The target was a carboxymuconolactone decarboxylase family protein from Staphylococcus.

Target sequence: MAIVELSDKGHTPYDRILGHVPKIYENWIALGDVLKKEEFLSAELKEEIRKMLAQNNNCLYCKAKGRPEKKFIDDKSIICIGFVDVFITQKGIMPKSSIELLKENLTEQEMVELFVYITFTNCQHQFGSLMSLQPEDGQ

Starting minibinder sequence: MKEILYKMFIIILKSENGEEAFEKLEKYFDEEEENSDESDKIINLVYDFLFKREFYRGLFLKKLEKKSDEDDEEVEKLAKNYMNELSDFLKELQ

Computed backbone of the complex, before any changes:
């Protein structure tokens, strides 16, 4: 249950809490919409990353379920997905060589988009946690 | 179980890229499934719960070790934490 009443603005319970502050809601949604679409990283790769970030840290084998999808077995996908996996397990503390590996295999635009996507996704989860809500796909 | 993880590690190390590693790992698991008996469905559990994780972690760590030419304590710490998480996961399968 959410710790505040749901406003009349928004579609989901999460949105309706944000709707208490309409200017924040509008910009929060706009940024989220931009990040969901393919810009420099494919939308499919970002969705895979979102699913990883949404998973509960206490259920390691639930996070690892299945096999790799063929669309994500190229070097760029491996580097991005592997980076995110390490980011989760190291609680955000990354070796310097992992940053260097990203720089050699991603453009600056892709790297910035990846980091914004990771940090904003986590920001969404922290807000949901404070409000006693679940992320949209992290149930 | 330790033998399966060791074999996966060797396959990843000997593979040139993700496509080769994926194909070799799929083949390995298919062969192990055919050779296992019904009461030892551990191969299916490994396939369901470890294939994706070990694939990405293994290939990422391989690329990272190539990048780390010196005594990089951060990379060694990462590998140690990975082994600890794997050990905890294997305990849950028992």
């Amino acid at each position: 249950m959410a710790i505040v009443e749901l406003s009349d603005k928004g579609h989901t319970p999460y949105d309706r809490i944000l709707g208490h502050v309409p200017k924040i809601y509008e910009n929060w949604i706009a940024l989220g919409d931009v990040l969901k679409k393919e810009e420099f990283l494919s939308a499919e790769l970002k969705e895979e990353i979102r699913k990883m970030l949404a998973q509960n840290n206490n259920c390691l084998y639930c996070k690892a379920k299945g096999r790799p999808e063929k669309k994500f077995i190229d070097d760029k996908s491996i580097i991005c997905i592997g980076f995110v996996d390490v980011f989760i397990t190291q609680k955000g503390i990354m070796p310097k060589s992992s940053i260097e590996l990203l720089k050699e295999n991603l453009t600056e635009q892709e790297m910035v988009e990846l980091f914004v996507y990771i940090t904003f996704t986590n920001c969404q989860h922290q807000f949901g946690s404070l409000m006693s809500l679940q992320p949209e796909d992290g149930q | 179980m330790k033998e399966i993880l060791y074999k996966m590690f060797i396959i990843i190390l000997k593979s040139e890229n993700g496509e080769e590693a994926f194909e070799k790992l799929e083949k390995y698991f298919d062969e192990e499934e055919e050779n296992s008996d019904e009461s030892d469905k551990i191969i299916n559990l490994v396939y369901d719960f470890l294939f994706k994780r070990e694939f990405y972690r293994g290939l990422f760590l391989k690329k990272l070790e190539k990048k780390s030419d010196e005594d990089d304590e951060e990379v060694e710490k990462l590998a140690k934490n990975y082994m600890n998480e794997l050990s905890d996961f294997l305990k849950e399968l028992q």

All structures and outcomes below were computed from models of the binding interface, not measured.

The first variant, leucine in place of the binder's Lys67, brought a large predicted loss. The lysine had lain against the target's Glu104 and formed a salt bridge with it, whereas the variant could not be placed reliably. Leucine keeps the greasy character of lysine's stem but has no charge, which suggested that the ion pair mattered.

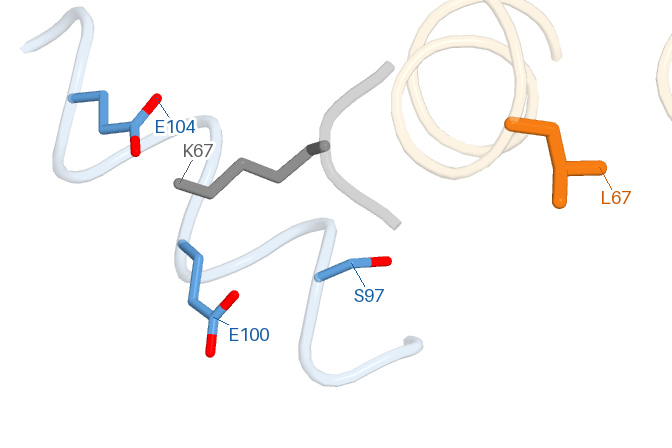
Leucine in place of Lys67, overlaid on the earlier pose near target Ser97, Glu100 and Glu104, with the old side chain gray, the new one orange and target residues blue. The close-ups each come from a single predicted structure, whose polar contacts are dashed; only those that persist from model to model count as bonds in the text.

With leucine in place of Glu33 and valine in place of Lys66, predicted affinity increased. Neither binder position touched the target consistently, before or after. Elsewhere, the binder's Leu50 and Arg53 came against target Tyr61 as Phe49 left it, and Arg53 also reached target Leu60. The effect may have been indirect, and neither substitution could be credited alone. This variant became the incumbent, the design on which later variants were built.

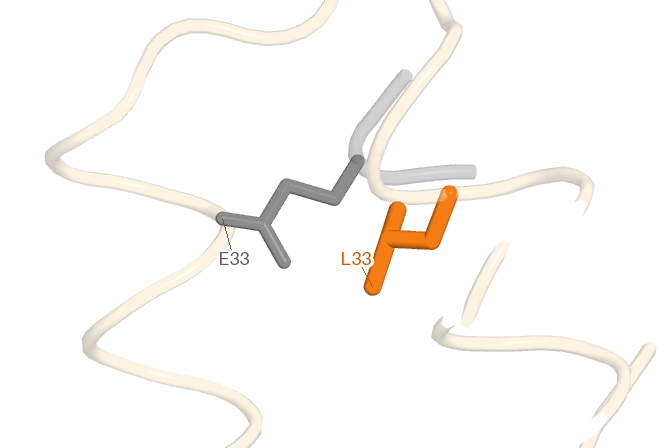
Leucine in place of Glu33, with no target residue near enough to draw.

Tryptophan in place of Phe22, together with glutamine in place of Leu64, decreased predicted affinity sharply. Phe22 had rested on the target's Pro68, Lys70 and Ile73, but the bulkier tryptophan kept only Ile73. Leu64 had packed against target Ser97 and Ser98; glutamine stayed on Ser97 and hydrogen-bonded to Ser98. The binder shifted, and its Leu50 and Arg53 left target Tyr61. Either substitution could have disturbed the fit.

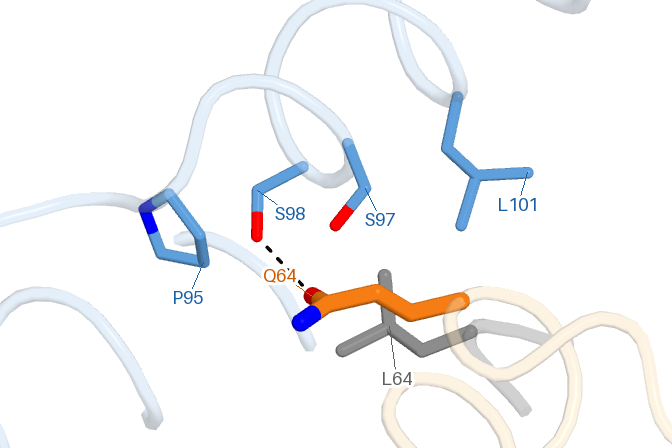
Glutamine in place of Leu64, with target Pro95, Ser97, Ser98 and Leu101.

Phenylalanine in place of the binder's Lys52 gave a predicted loss. The lysine had formed a salt bridge with target Glu48, hydrogen-bonded to the backbone of Lys65, and lain along Ala64, Gly66, Arg67 and Pro68. The ring touched only target Met52 and Lys65, and the backbone hydrogen bond between binder Asp48 and target Gly66 disappeared. New salt bridges from binder Asp30 and Asp48 to target Arg67 evidently did not compensate.

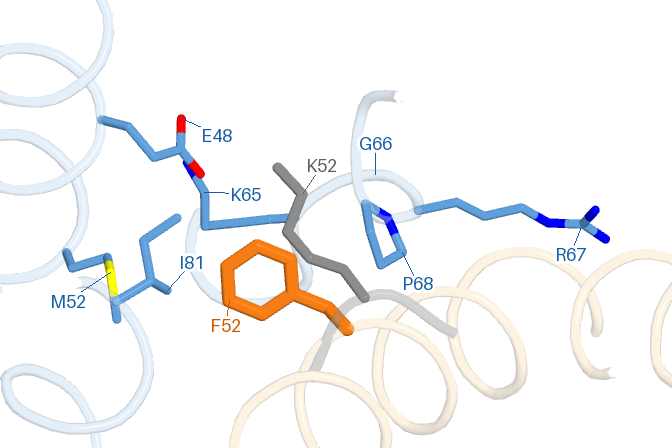
Phenylalanine in place of Lys52, with target Glu48, Met52, Ile81 and the Lys65 to Pro68 loop.

A variant with leucine in place of Lys52 and valine in place of Arg53 showed a large predicted loss. No dependable pose emerged. In the incumbent, Arg53 lay against the target's Leu60, Tyr61 and Ala64 and paired with its Asp85, while Lys52 paired with its Glu48. Shorter, uncharged side chains could supply neither salt bridge, though the share of each substitution was unknown.

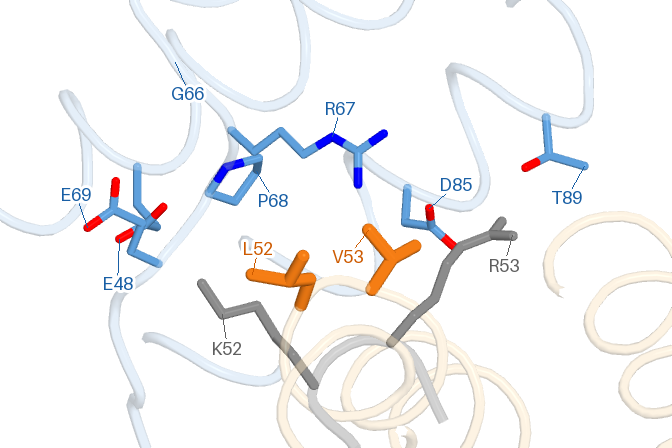
Leucine and valine in place of Lys52 and Arg53, with target Glu48, Gly66 to Glu69, Asp85 and Thr89.

Predicted affinity decreased with lysine in place of the binder's Arg57. The arginine had hydrogen-bonded to target Tyr61. Lysine instead formed a salt bridge with target Asp85, touched Val86 and hydrogen-bonded to Thr89, while binder Lys67 lost touch with target Glu100. These respectable new contacts did not explain the result, but preserving the charge was not enough.

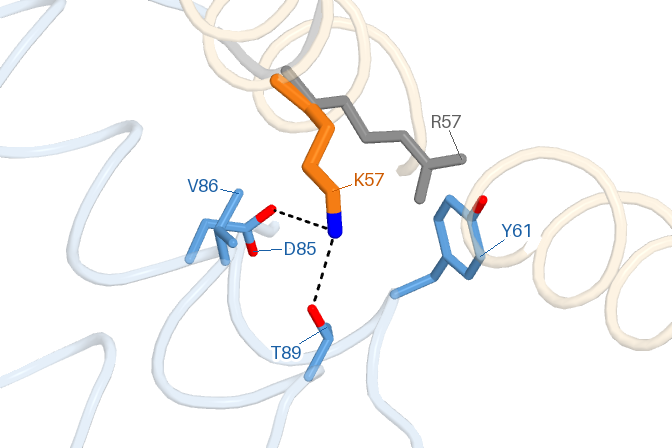
Lysine in place of Arg57, with target Tyr61, Asp85, Val86 and Thr89.

Next came phenylalanine in place of the binder's Leu64, and a large predicted loss. Leucine had fitted against the target's Ser97 and Ser98, but with phenylalanine the binder's position became uncertain. Both side chains are hydrophobic, so the likely difficulty was shape: a broad, rigid ring may not have had room against this helix.

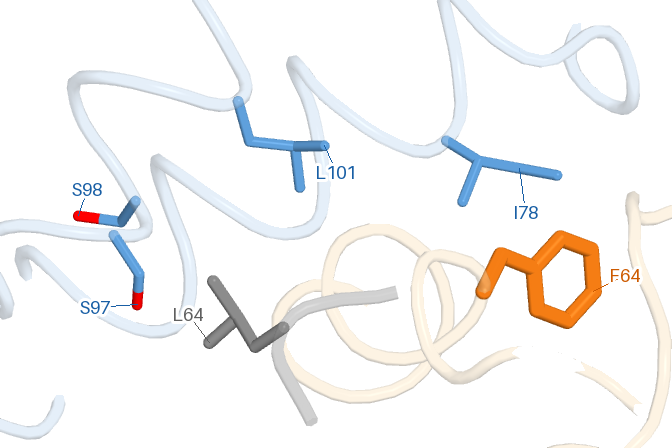
Phenylalanine in place of Leu64, overlaid on the earlier pose near target Ile78, Ser97, Ser98 and Leu101.

Threonine in place of the binder's Lys52 caused a steep decrease in predicted affinity. It touched only target Tyr61, giving up the Glu48 salt bridge and lysine's contacts from Ala64 to Pro68. The binder moved, and its Asp48 again lost the backbone bond to target Gly66. Since both a small polar residue and a large aromatic one had fallen short, lysine's combination of reach and charge seemed important.

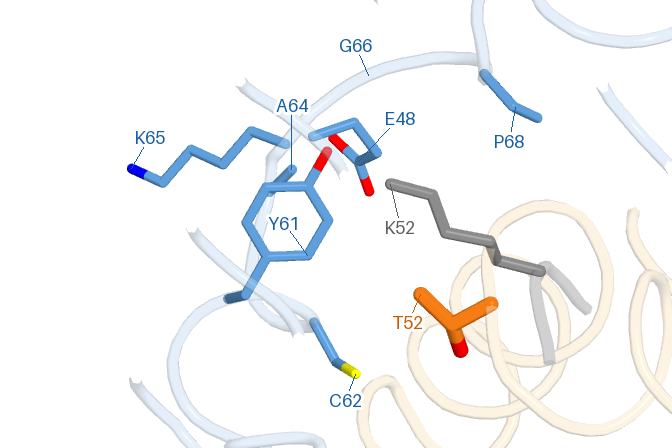
Threonine in place of Lys52, with target Glu48, Tyr61, Cys62, Ala64 to Gly66, and Pro68.

Serine in place of Arg53, combined with arginine in place of Glu85, led to a large predicted loss. Binder Glu85 had rested on target Leu60, beside Arg53's contacts, and the variant found no settled pose. Serine was probably too short to cover target Tyr61 and could not form a salt bridge with Asp85, but the charge reversal at binder position 85 might equally have been responsible.

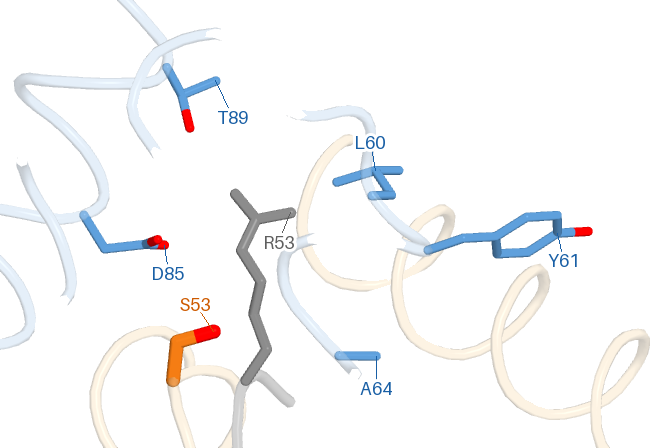
Serine in place of Arg53, with target Leu60, Tyr61, Ala64, Asp85 and Thr89.

With valine in place of Lys52 and asparagine in place of Asp71, predicted affinity decreased. Binder position 71, in a loop, made no lasting target contact in either form. Valine retained the target's Arg67 and Pro68 but lost the Glu48 salt bridge, and the backbone bond to target Gly66 went too. This echoed the single substitutions of Lys52, although a contribution from asparagine could not be excluded.

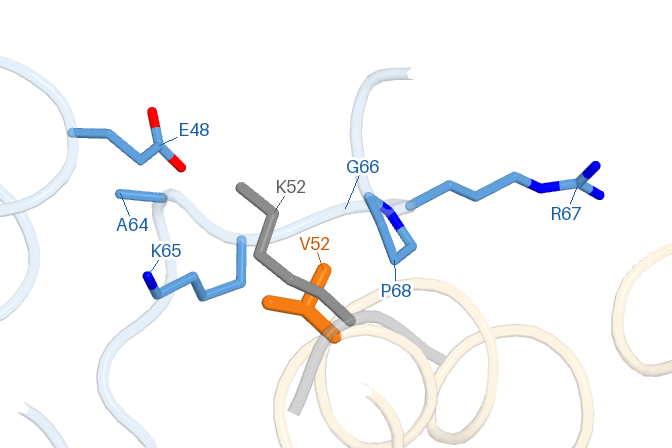
Valine in place of Lys52, with target Glu48 and Ala64 to Pro68.

Pairing serine in place of Asn17 with histidine in place of Phe89 produced a predicted loss. Binder position 17 had no stable contact with the target either way. Phe89 had lain against target Cys59 and Tyr61, and histidine held neither. Its smaller, more polar ring was the likelier cause, though it was not tested alone.

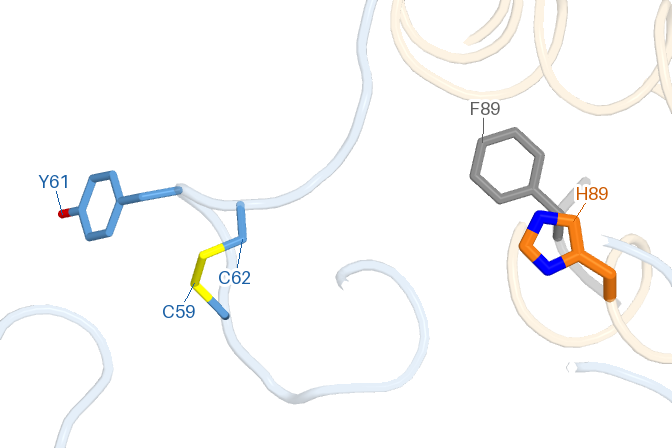
Histidine in place of Phe89, with target Cys59, Tyr61 and Cys62.

Isoleucine in place of Arg53 and asparagine in place of Tyr56 together decreased predicted affinity greatly. The complex could not be modelled with confidence. Tyr56 had nestled among the target's Pro68, Phe72, Ile78 and Ile81 and hydrogen-bonded to the Phe72 backbone. Asparagine offers little surface for such a nonpolar patch, and isoleucine cannot pair with target Asp85 as Arg53 had, so both were plausible causes.

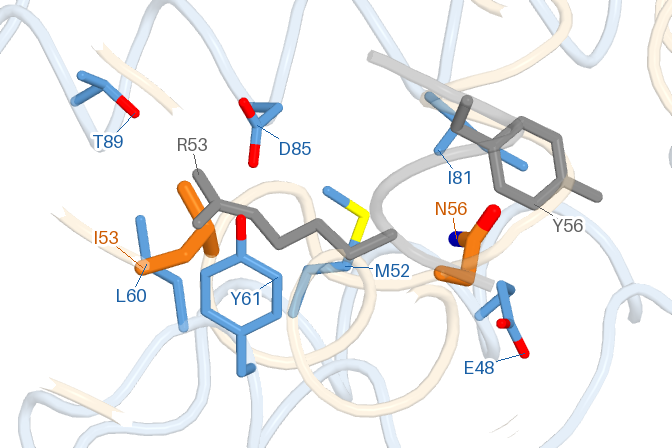
Isoleucine and asparagine in place of Arg53 and Tyr56, overlaid on the earlier pose near target Glu48, Met52, Leu60, Tyr61, Ile81, Asp85 and Thr89.

Isoleucine in place of the binder's Phe51 resulted in a predicted loss. Both residues packed against the target's Arg67 and Pro68, but a flat aromatic face may suit arginine and proline better than a branched chain does. Farther off, binder Asp48 gained a salt bridge to target Arg67, while binder Leu86 and Phe89 lost target Tyr61 and Cys59, respectively.

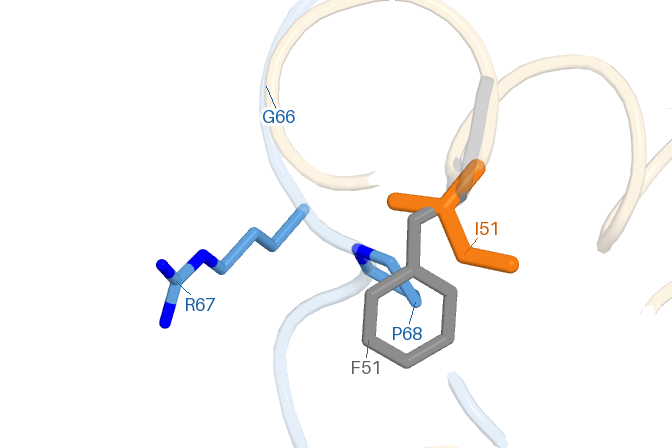
Isoleucine in place of Phe51, with target Gly66, Arg67 and Pro68.

For aspartate in place of the binder's Tyr56, the predicted loss was large. No trustworthy pose remained, and this time the change to Tyr56 stood alone. A short, charged side chain probably could not fill the space beside target Ile78 and Ile81 or reach the Phe72 backbone, and burying its charge would be costly.

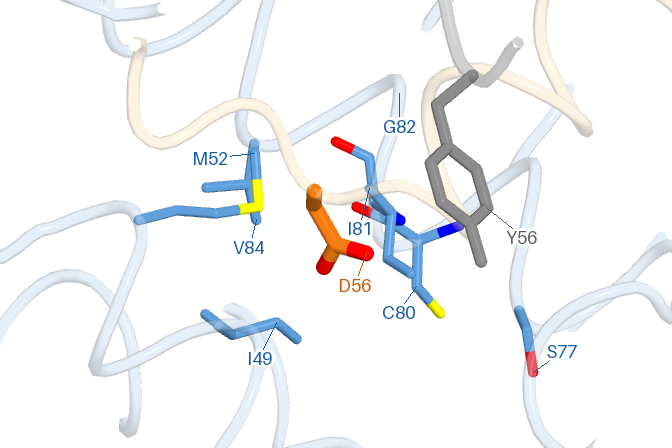
Aspartate in place of Tyr56, overlaid on the earlier pose near target Ile49, Met52, Ser77, Cys80, Ile81, Gly82 and Val84.

Tryptophan in place of the binder's Phe51 gave a predicted gain. Its partners were still the target's Arg67 and Pro68, so the broader ring may simply have covered them better, consistent with the isoleucine result. Binder Lys63 also reached target Ile78, although binder Arg53, Phe55 and Tyr56 lost their respective links to target Asp85, Ile78 and Pro68. This variant became the incumbent.

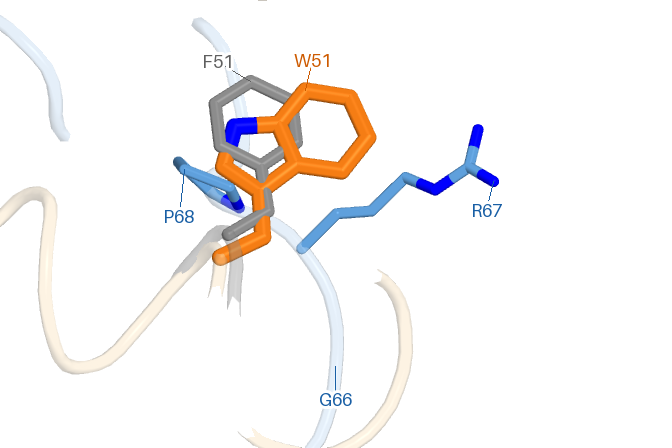
Tryptophan in place of Phe51, with target Gly66, Arg67 and Pro68.

With glycine in place of Trp51 and aspartate in place of Glu85, predicted affinity decreased steeply. The binder had no well-defined position on the target. Glycine removed the ring from target Arg67 and Pro68 and may also have loosened the binder's helix. Glu85 had only grazed target Leu60, Tyr61 and Thr89, making glycine the stronger suspect, though the two were not separated.

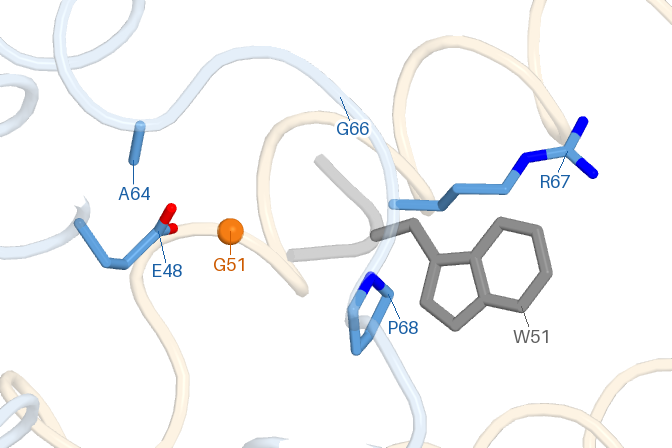
Glycine in place of Trp51, overlaid on the earlier pose near target Glu48, Ala64, Gly66, Arg67 and Pro68.

The best design overall therefore carried leucine in place of Glu33, tryptophan in place of Phe51 and valine in place of Lys66. Its interface was modelled with confidence, and its predicted gain over the start was large.

Final sequence: MKEILYKMFIIILKSENGEEAFEKLEKYFDEELENSDESDKIINLVYDFLWKREFYRGLFLKKLEVKSDEDDEEVEKLAKNYMNELSDFLKELQ

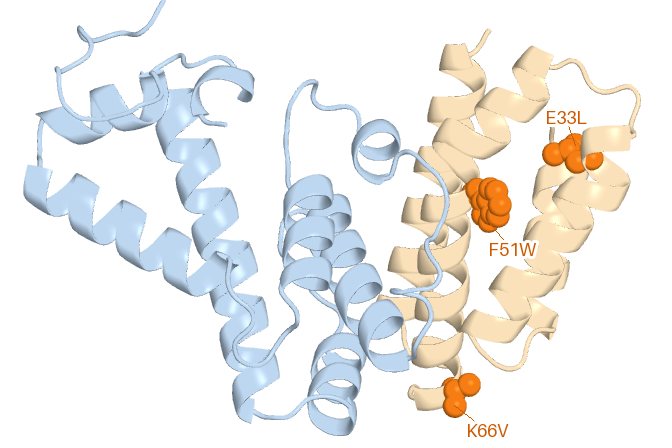
The final complex, with the target pale blue, the binder pale orange and side chains that differ from the start as orange spheres.

For this target, the predictions favored a binder whose third helix combined aromatic rings with long basic side chains. Single substitutions supported a broad ring at binder position 51 over target Arg67 and Pro68, lysine at 52 reaching target Glu48, and tyrosine at 56 against target Ile78 and Ile81. They also favored arginine over lysine at 57, leucine over phenylalanine at 64, and lysine at 67 opposite target Glu104. Paired substitutions suggested, less firmly, keeping binder Phe22 by target Pro68 and Ile73, and binder Arg53 and Phe89 by target Tyr61. Binder Phe60 sat among the target's Ile79, Phe83, Val86 and Leu101 but was never varied. The changes to avoid, by these predictions, were neutralizing Lys52 or Lys67, replacing the interface rings with small or polar residues, and adding bulk at position 64.